# Designing a minibinder for PhnG

The target is alpha-D-ribose 1-methylphosphonate 5-triphosphate synthase subunit PhnG.

Target sequence: MTSGEVHEQERRKAAMAVLAHASGEDIVRLMATSGLPLDAEMLRGPECGLVTVRGRIGGGGAPFNVGEASVTRATARVASGVVGHAYALGRDKEKARLAAIADALWQEPEHQETLEAKVLAPLRQGLDQARDVKRAETAATKVDFFTMVRGED

Starting binder sequence: DEEDEDFDEMLKAMEEFLNEDIEELNGEMSRQDLFDAARSFVYWYLVAMGMDSDDAYDEASDFAKKYVENQ

Predicted structure:
Amino acid sequence: MTSGEVHEQERRKAAMAVLAHASGEDIVRLMATSGLPLDAEMLRGPECGLVTVRGRIGGGGAPFNVGEASVTRATARVASGVVGHAYALGRDKEKARLAAIADALWQEPEHQETLEAKVLAPLRQGLDQARDVKRAETAATKVDFFTMVRGED
Amino acid sequence: DEEDEDFDEMLKAMEEFLNEDIEELNGEMSRQDLFDAARSFVYWYLVAMGMDSDDAYDEASDFAKKYVENQ
């Protein structure tokens, strides 16, 4: 893999992380004010479904049984023909739709930098702030579940 | 044993979900589209389960590569 390809993959990874974690409300707001072309053909969804999950309860205890989580999925084709995909926890159809459009736009050289500057960077900043607040409020939320399962394993 | 069964069930759930997505897209996705879709789903899934984002990306990429090779 060339040096340019390594840099592009790192940027793609960072973009995927932001879109996966950001709130739907923030994605909607920032995409709407970005100036990016949001017109797209929805090849799939946005559509809610269930996916099987497994894990272990913290403290190294008994295995967590198979459960289900709501997921919303979307696939969008933007005007250039580029296809983007996104998934969102829960039933947030607008998050999934716009994240799929953003994924497609990110792949277009003419839109990638605008998406980074107008959407992804602000989302990342918000995620950093939210993470700091959740750490301060730690004890009672979903963050405790992930920390306990991952840290205790 | 039990951990292997848990992992196998997770892989099966991810693959079943991906197979449904491909069928709905009428099966005419390019290999790159298929890879991107598979990586995107697996990445999301692993991050939702608490995996570190860098690790999840690498694992998702490996899974997607194998998934595409088997299609």

Every structure here is a computed model, and every binding outcome is a prediction, not a measurement.

## 1. A37S + F41Y

In the binder's second helix, Ala37 rests against target His85 and Phe41 against target Tyr87. Would A37S + F41Y disrupt binding?

Result: Yes, predicted binding is weaker, so the starting design remains the incumbent, the best so far. The variant has no reliable modeled placement. Both substitutions add a hydroxyl, which may be costly to bury, but their effects cannot be separated.

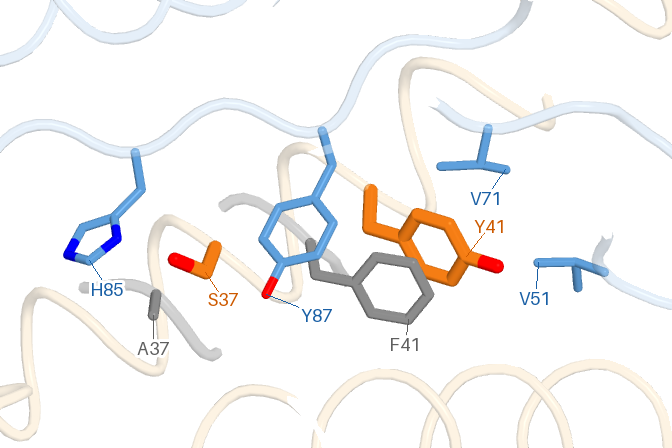
A37S + F41Y near target His85 and Tyr87, with old side chains gray, new ones orange and target residues blue. Here and below, any dashes link polar atoms that lie close in one sampled model; some don't hold up in repeat predictions, and the text doesn't count them.

## 2. A37L

Binder Ala37 offers target His85 only a methyl group. True or false: the larger leucine of A37L strengthens binding.

Result: False; predicted binding is essentially unchanged, and the incumbent stays. Leu37 also lies against His85, suggesting that there is room here but little reward for hydrophobic bulk.

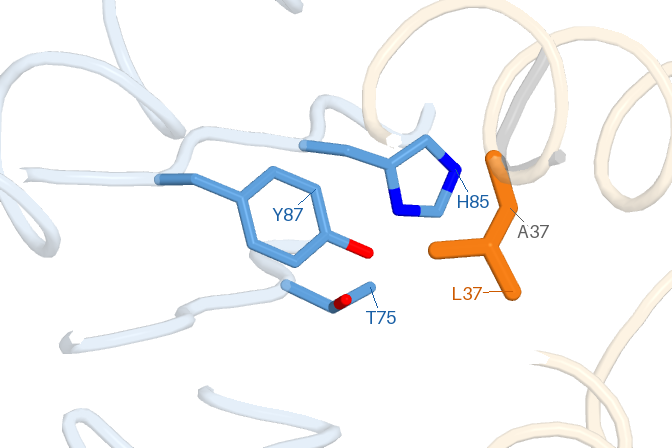
A37L with target Thr75, His85 and Tyr87.

## 3. D21N + E24R

In the binder's first helix, Asp21 forms salt bridges with target Arg44 and Arg73 and a hydrogen bond with Tyr87. Binder Glu24 also pairs with Arg44, though it lies near the target's like-charged Glu47. Claim: the D21N + E24R variant and the incumbent bind about equally. True or false?

Result: False; the variant is predicted to bind worse and is dropped. Its position on the target is uncertain. Neutralizing one acid and reversing the other's charge probably leaves the target arginines without good partners.

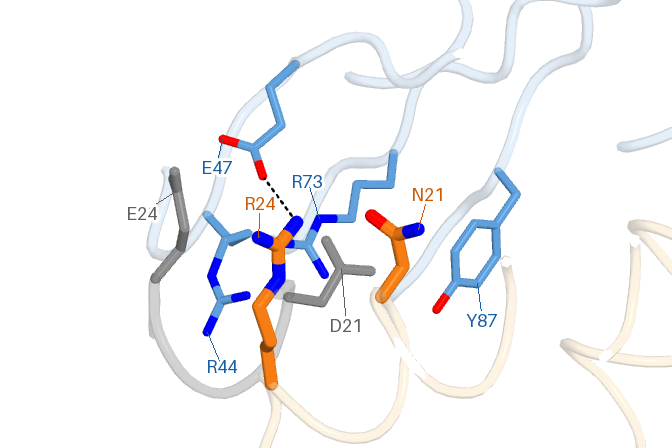
D21N + E24R with target Arg44, Glu47, Arg73 and Tyr87.

## 4. E20D + D21Y

Binder Glu20 has no consistent target contact, while neighboring Asp21 pairs with target Arg44 and Arg73. Does the E20D + D21Y variant hold on more tightly?

Result: Seemingly not; its predicted grip loosens, and the incumbent stands. No dependable bound arrangement emerges. Trading a charged partner for a bulky, neutral ring at 21 is the likelier cause, although E20D is not tested alone.

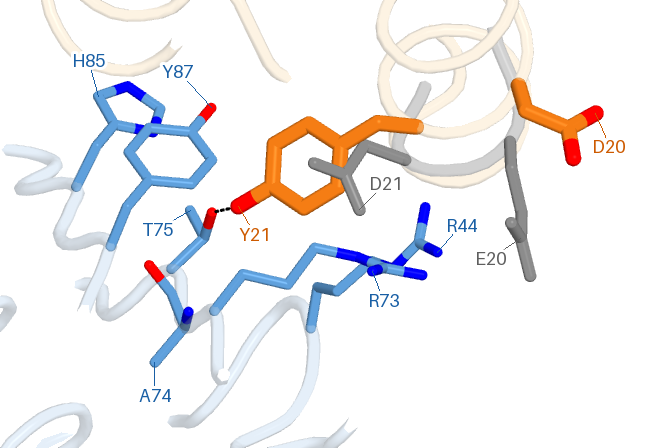
E20D + D21Y with target Arg44, Arg73 and Tyr87.

## 5. D54Q + Y57K

In the binder's third helix, Asp54 forms a salt bridge with target Lys13. Binder Tyr57 lies against target Lys13 and Met16 and hydrogen-bonds to Gln9. Is binding impaired by D54Q + Y57K?

Result: Yes, predicted binding is impaired, and neither substitution is kept. The variant cannot be placed with confidence. Together they remove an acid and an aromatic surface and bring a positive charge near Lys13, any of which could hurt.

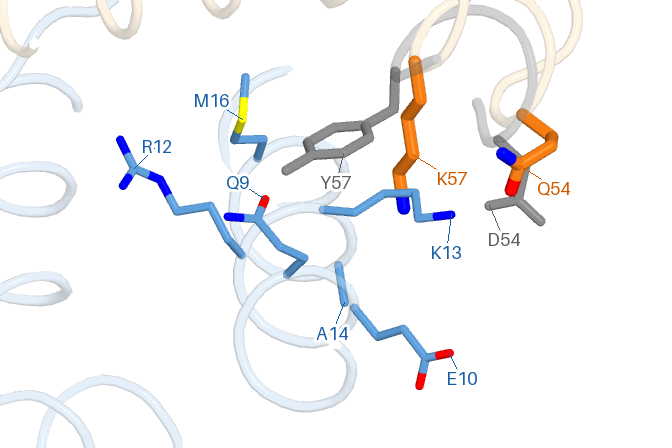
D54Q + Y57K, laid onto the earlier design's pose, with target Gln9, Arg12, Lys13 and Met16.

## 6. F41S

The ring of binder Phe41 meets target Tyr87. Would F41S disrupt binding?

Result: Yes, binding is predicted to weaken, so Phe41 stays. The modeling finds no convincing complex. Serine probably leaves a gap in the packing. Since tyrosine also features in a weaker variant, this site may want a side chain that is both large and nonpolar.

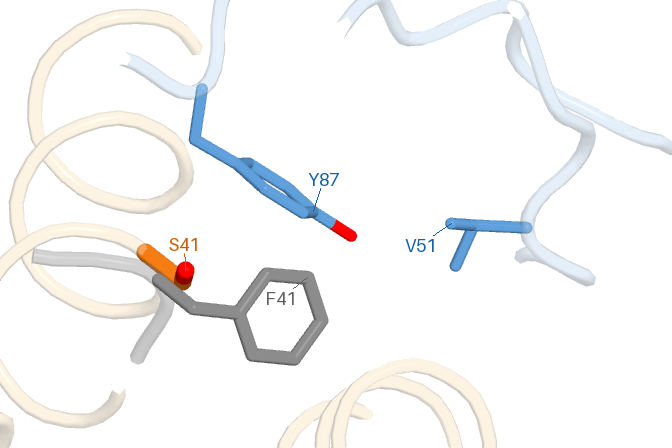
F41S with target Val51 and Tyr87.

## 7. S40F

Binder Ser40, in the second helix, also sits against target Tyr87. True or false: S40F strengthens binding.

Result: False; predicted binding gets weaker, and the incumbent holds. With no trustworthy placement, the new contacts are unknown. A phenyl ring may simply be too large where the helix closely approaches the target's strands.

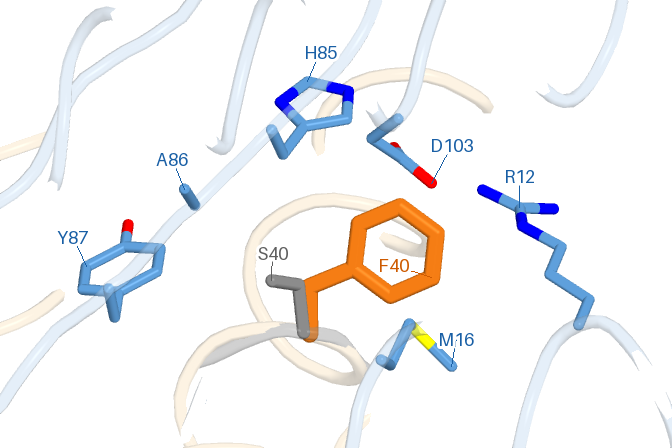
S40F with target Arg12, Met16, His85 and Tyr87.

## 8. D21H + R39K

Binder Asp21 pairs with target Arg44 and Arg73. Binder Arg39, in the second helix, hydrogen-bonds to target Gln9 but lies near the like-charged Arg12. Claim: the D21H + R39K variant and the incumbent bind about equally. True or false?

Result: False; the variant binds worse in the prediction and is set aside. How it would dock is unclear. Lysine preserves the charge at 39, whereas histidine gives up the charge at 21. Every variant lacking Asp21 fares worse, which points to that acid, though each carries a second substitution.

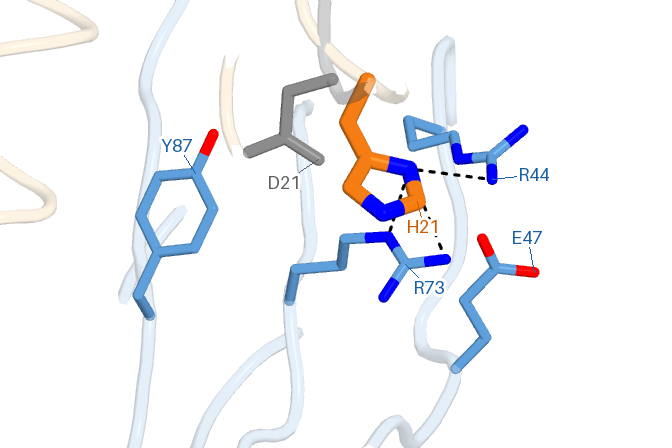
D21H with target Arg44, Glu47, Arg73 and Tyr87.

## 9. A37D

Binder Ala37 touches only His85 on the target. Does the A37D variant, with an acid in its place, hold on more tightly?

Result: Seemingly yes; predicted binding improves greatly, and this variant becomes the incumbent. Asp37 stays against target His85, hydrogen-bonds to His85 and Tyr87, and forms a salt bridge with Arg44. Its carboxylate appears to satisfy polar groups that alanine and leucine cannot.

Nearby contacts shift too. Binder Asp21 loses its hydrogen bond to target Tyr87 and replaces Glu24 as the acid near target Glu47, while binder Leu25 leaves target Leu43.

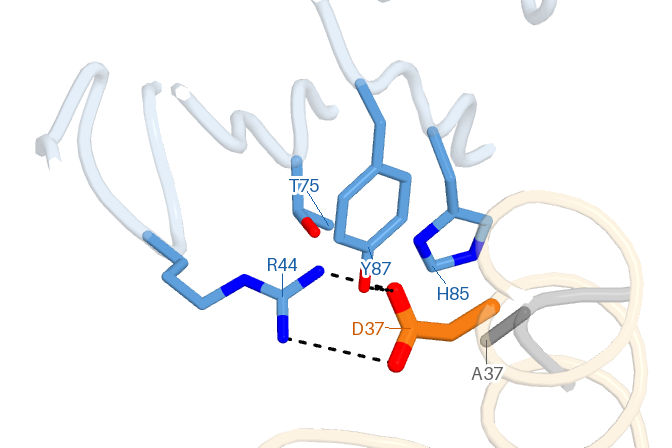
A37D with target Arg44, Thr75, His85 and Tyr87.

## 10. E9D + E59D

Binder Glu9, in the first helix, only grazes target Arg54, and binder Glu59, in the third, has no lasting target contact. Is binding impaired by E9D + E59D?

Result: No, predicted binding is preserved, but without a gain the incumbent stays. Asp9 settles against Arg54, Asp59 remains out of contact, and binder Tyr57 loses its hydrogen bond to target Gln9. Shortening these peripheral acids keeps their charge, which may be why little changes.

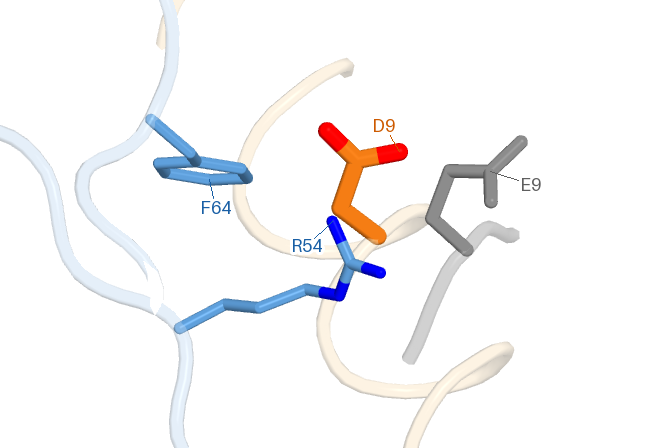
E9D with target Arg54 and Phe64.

## 11. E9A

Binder Glu9 makes only glancing contact with target Arg54. Would removing its charge with E9A disrupt binding?

Result: No, modeled binding looks undisturbed, and the incumbent is retained. Ala9 likewise just brushes Arg54. Binder Phe41 loses contact with target Val51, and binder Tyr57 its hydrogen bond to target Gln9. An acid at position 9 seems dispensable in this design.

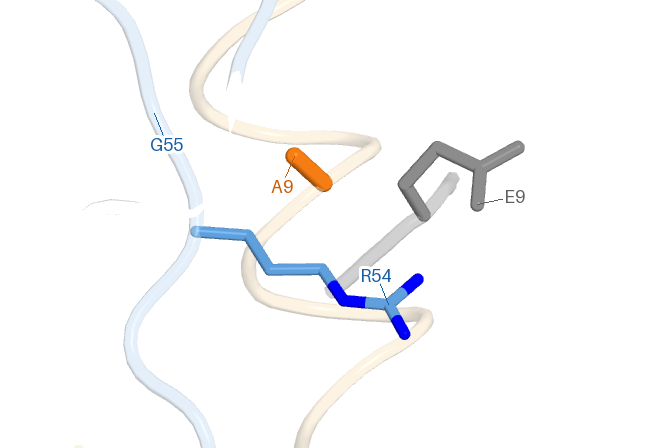
E9A with target Arg54 and Gly55.

## 12. L25F

In the incumbent's first helix, Leu25 leans on target Arg44. True or false: L25F strengthens binding.

Result: False; predicted binding gets much weaker, so Leu25 stays. The variant finds no well-defined position on the target. A wider, rigid ring may crowd Arg44 and disturb its pairing with binder Asp21 and Asp37.

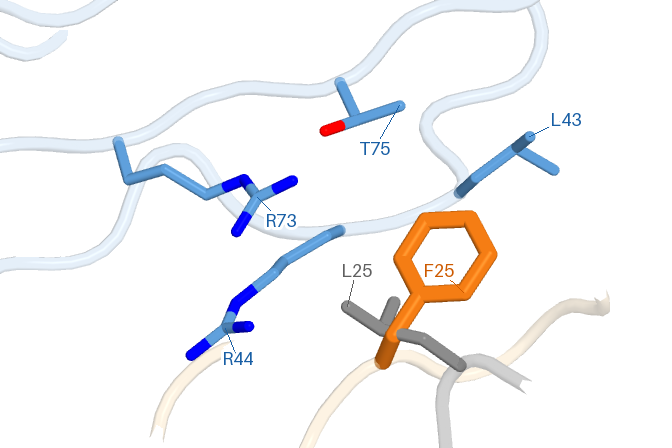
L25F with target Leu43, Arg44, Arg73 and Thr75.

## 13. S40D + F41N

Binder Ser40 and Phe41 both contact target Tyr87, and Phe41 also reaches target Val51. Claim: the S40D + F41N variant and the incumbent bind about equally. True or false?

Result: False; the variant is predicted to bind far worse and is discarded. No reliable complex is obtained. Burying a charge at 40 and losing the nonpolar ring at 41 could each be costly. Both readings fit the earlier variants at these positions, but the blame cannot be divided.

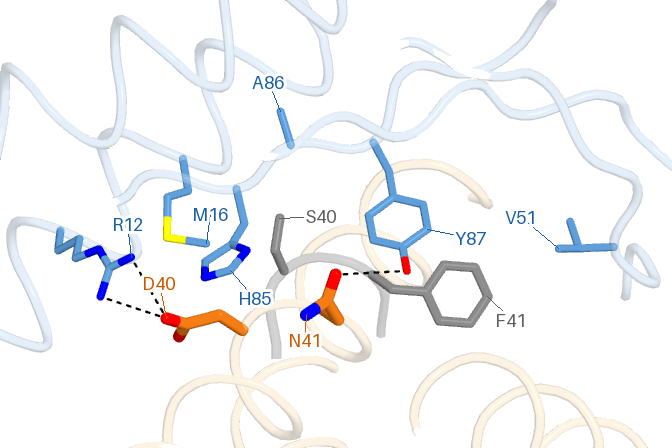
S40D + F41N with target Val51, His85 and Tyr87.

## 14. I22L

Binder Ile22, in the first helix, makes no regular contact with the target. Does the I22L variant hold on more tightly?

Result: Seemingly not; its predicted grip stays similar, and the incumbent is unchanged. Leu22 also stays clear of the target, so exchanging these similar hydrophobic side chains probably leaves the interface alone.

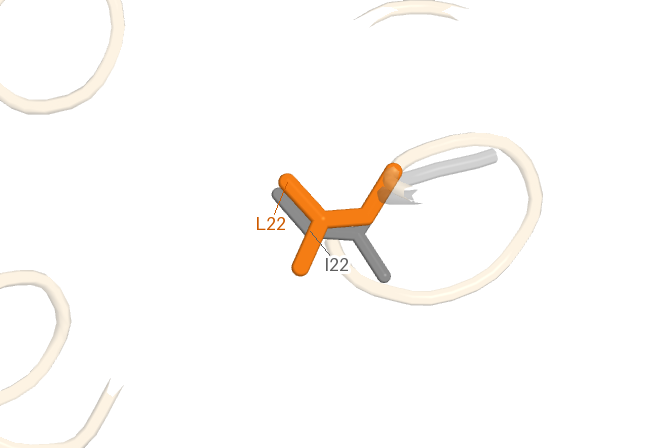
I22L, with no target residue close enough to be drawn.

## 15. M29L + D36N

Binder Met29, in the loop after the first helix, rests on target His85. Binder Asp36, in the second helix, skims target His85 and Gln107. Is binding impaired by M29L + D36N?

Result: Not at all; predicted binding is enhanced, and this becomes the incumbent, with Asp37 retained. Leu29 keeps the His85 contact, while Asn36 lightly touches target Arg12, His85 and Gln107. Elsewhere, binder Glu9 gains a salt bridge with target Arg54. Binder Asp21 fits against target Arg44, recovers its hydrogen bond to Tyr87 and is no longer close to Glu47. The gain may reflect a subtle reseating of the binder, and neither substitution can be credited alone.

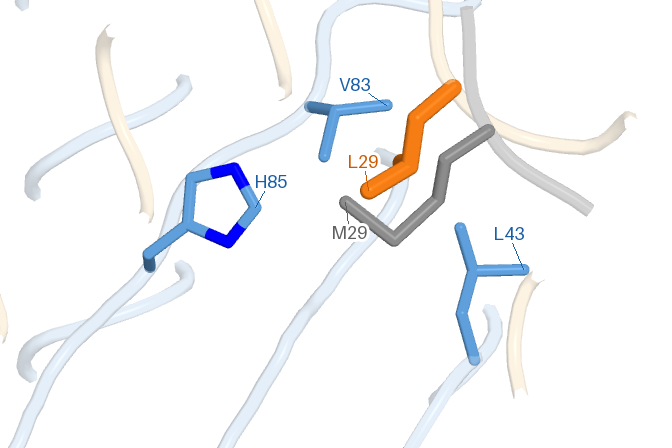
M29L with target Leu43, Val83 and His85.

## 16. D58Y

Binder Asp58, in the third helix, is only just in contact with target Lys13. Would D58Y disrupt binding?

Result: No, predicted binding looks undisturbed, and the incumbent stays. Tyr58 lies along target Lys13 and hydrogen-bonds to both Glu10 and Lys13. These additions bring no clear benefit, perhaps because they compete with water at the edge of the interface.

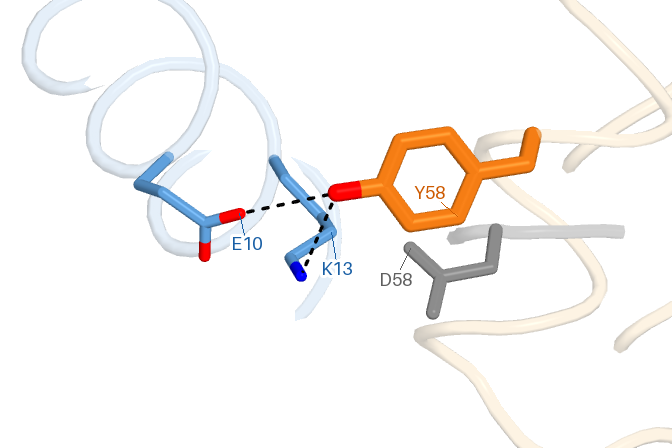
D58Y with target Glu10 and Lys13.

## 17. D33E

Binder Asp33, early in the second helix, touches target Val83 and makes a backbone hydrogen bond with His85. True or false: D33E strengthens binding.

Result: True, predicted binding improves, and the variant becomes the incumbent. Glu33 makes the same contacts, so they do not explain the gain. Elsewhere, binder Glu2 and Asp6 gain salt bridges with target Arg56, and binder Ala13 meets target Thr52. Binder Glu24 is no longer near target Glu47, while binder Asp21 loses its Tyr87 hydrogen bond and its close fit against Arg44, keeping the salt bridge. Glutamate generally suits helices better than aspartate, which might help.

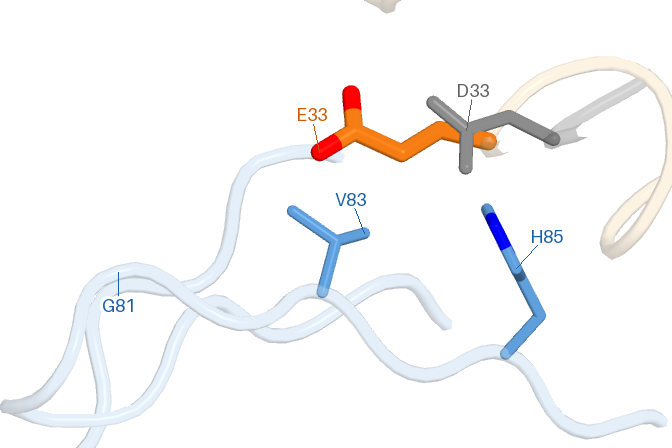
D33E with target Gly81, Val83 and His85.

## What this target wants from a binder

The best design carries M29L + D33E + D36N + A37D. It is predicted to bind far better than the starting design, with a confidently modeled interface.

Final binder sequence: DEEDEDFDEMLKAMEEFLNEDIEELNGELSRQELFNDARSFVYWYLVAMGMDSDDAYDEASDFAKKYVENQ

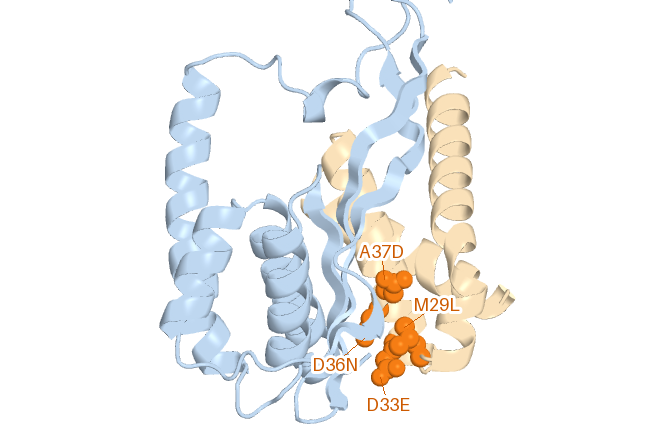
The final complex, with the target pale blue, the binder pale orange and side chains that differ from the start as orange spheres.

The predictions favor acids facing the target's basic residues. The clearest case is binder Asp37, which engages target Arg44, His85 and Tyr87. Binder Asp21 pairs with target Arg44 and Arg73, and binder Asp54 with target Lys13, though these two are only tested in double substitutions.

They also favor a snug nonpolar center, with binder Phe41 against target Val51 and Tyr87, a small residue such as serine at 40, and leucine at 25. Binder Phe17, Trp44 and Tyr45 cover the strands around target Val51, while binder Tyr43 and Tyr57 meet the helix bearing target Met16. Of these aromatics, only Tyr57 is ever substituted, so their importance rests mostly on modeled contacts.

Around the edge, the predictions prefer Glu33 and the combination of Leu29 with Asn36, and are indifferent to the substitutions tried at binder positions 9, 22, 58 and 59. They argue against bulky rings at 25 or 40, polar replacements for Phe41, and removing acids that pair with the target's Arg44 and Arg73.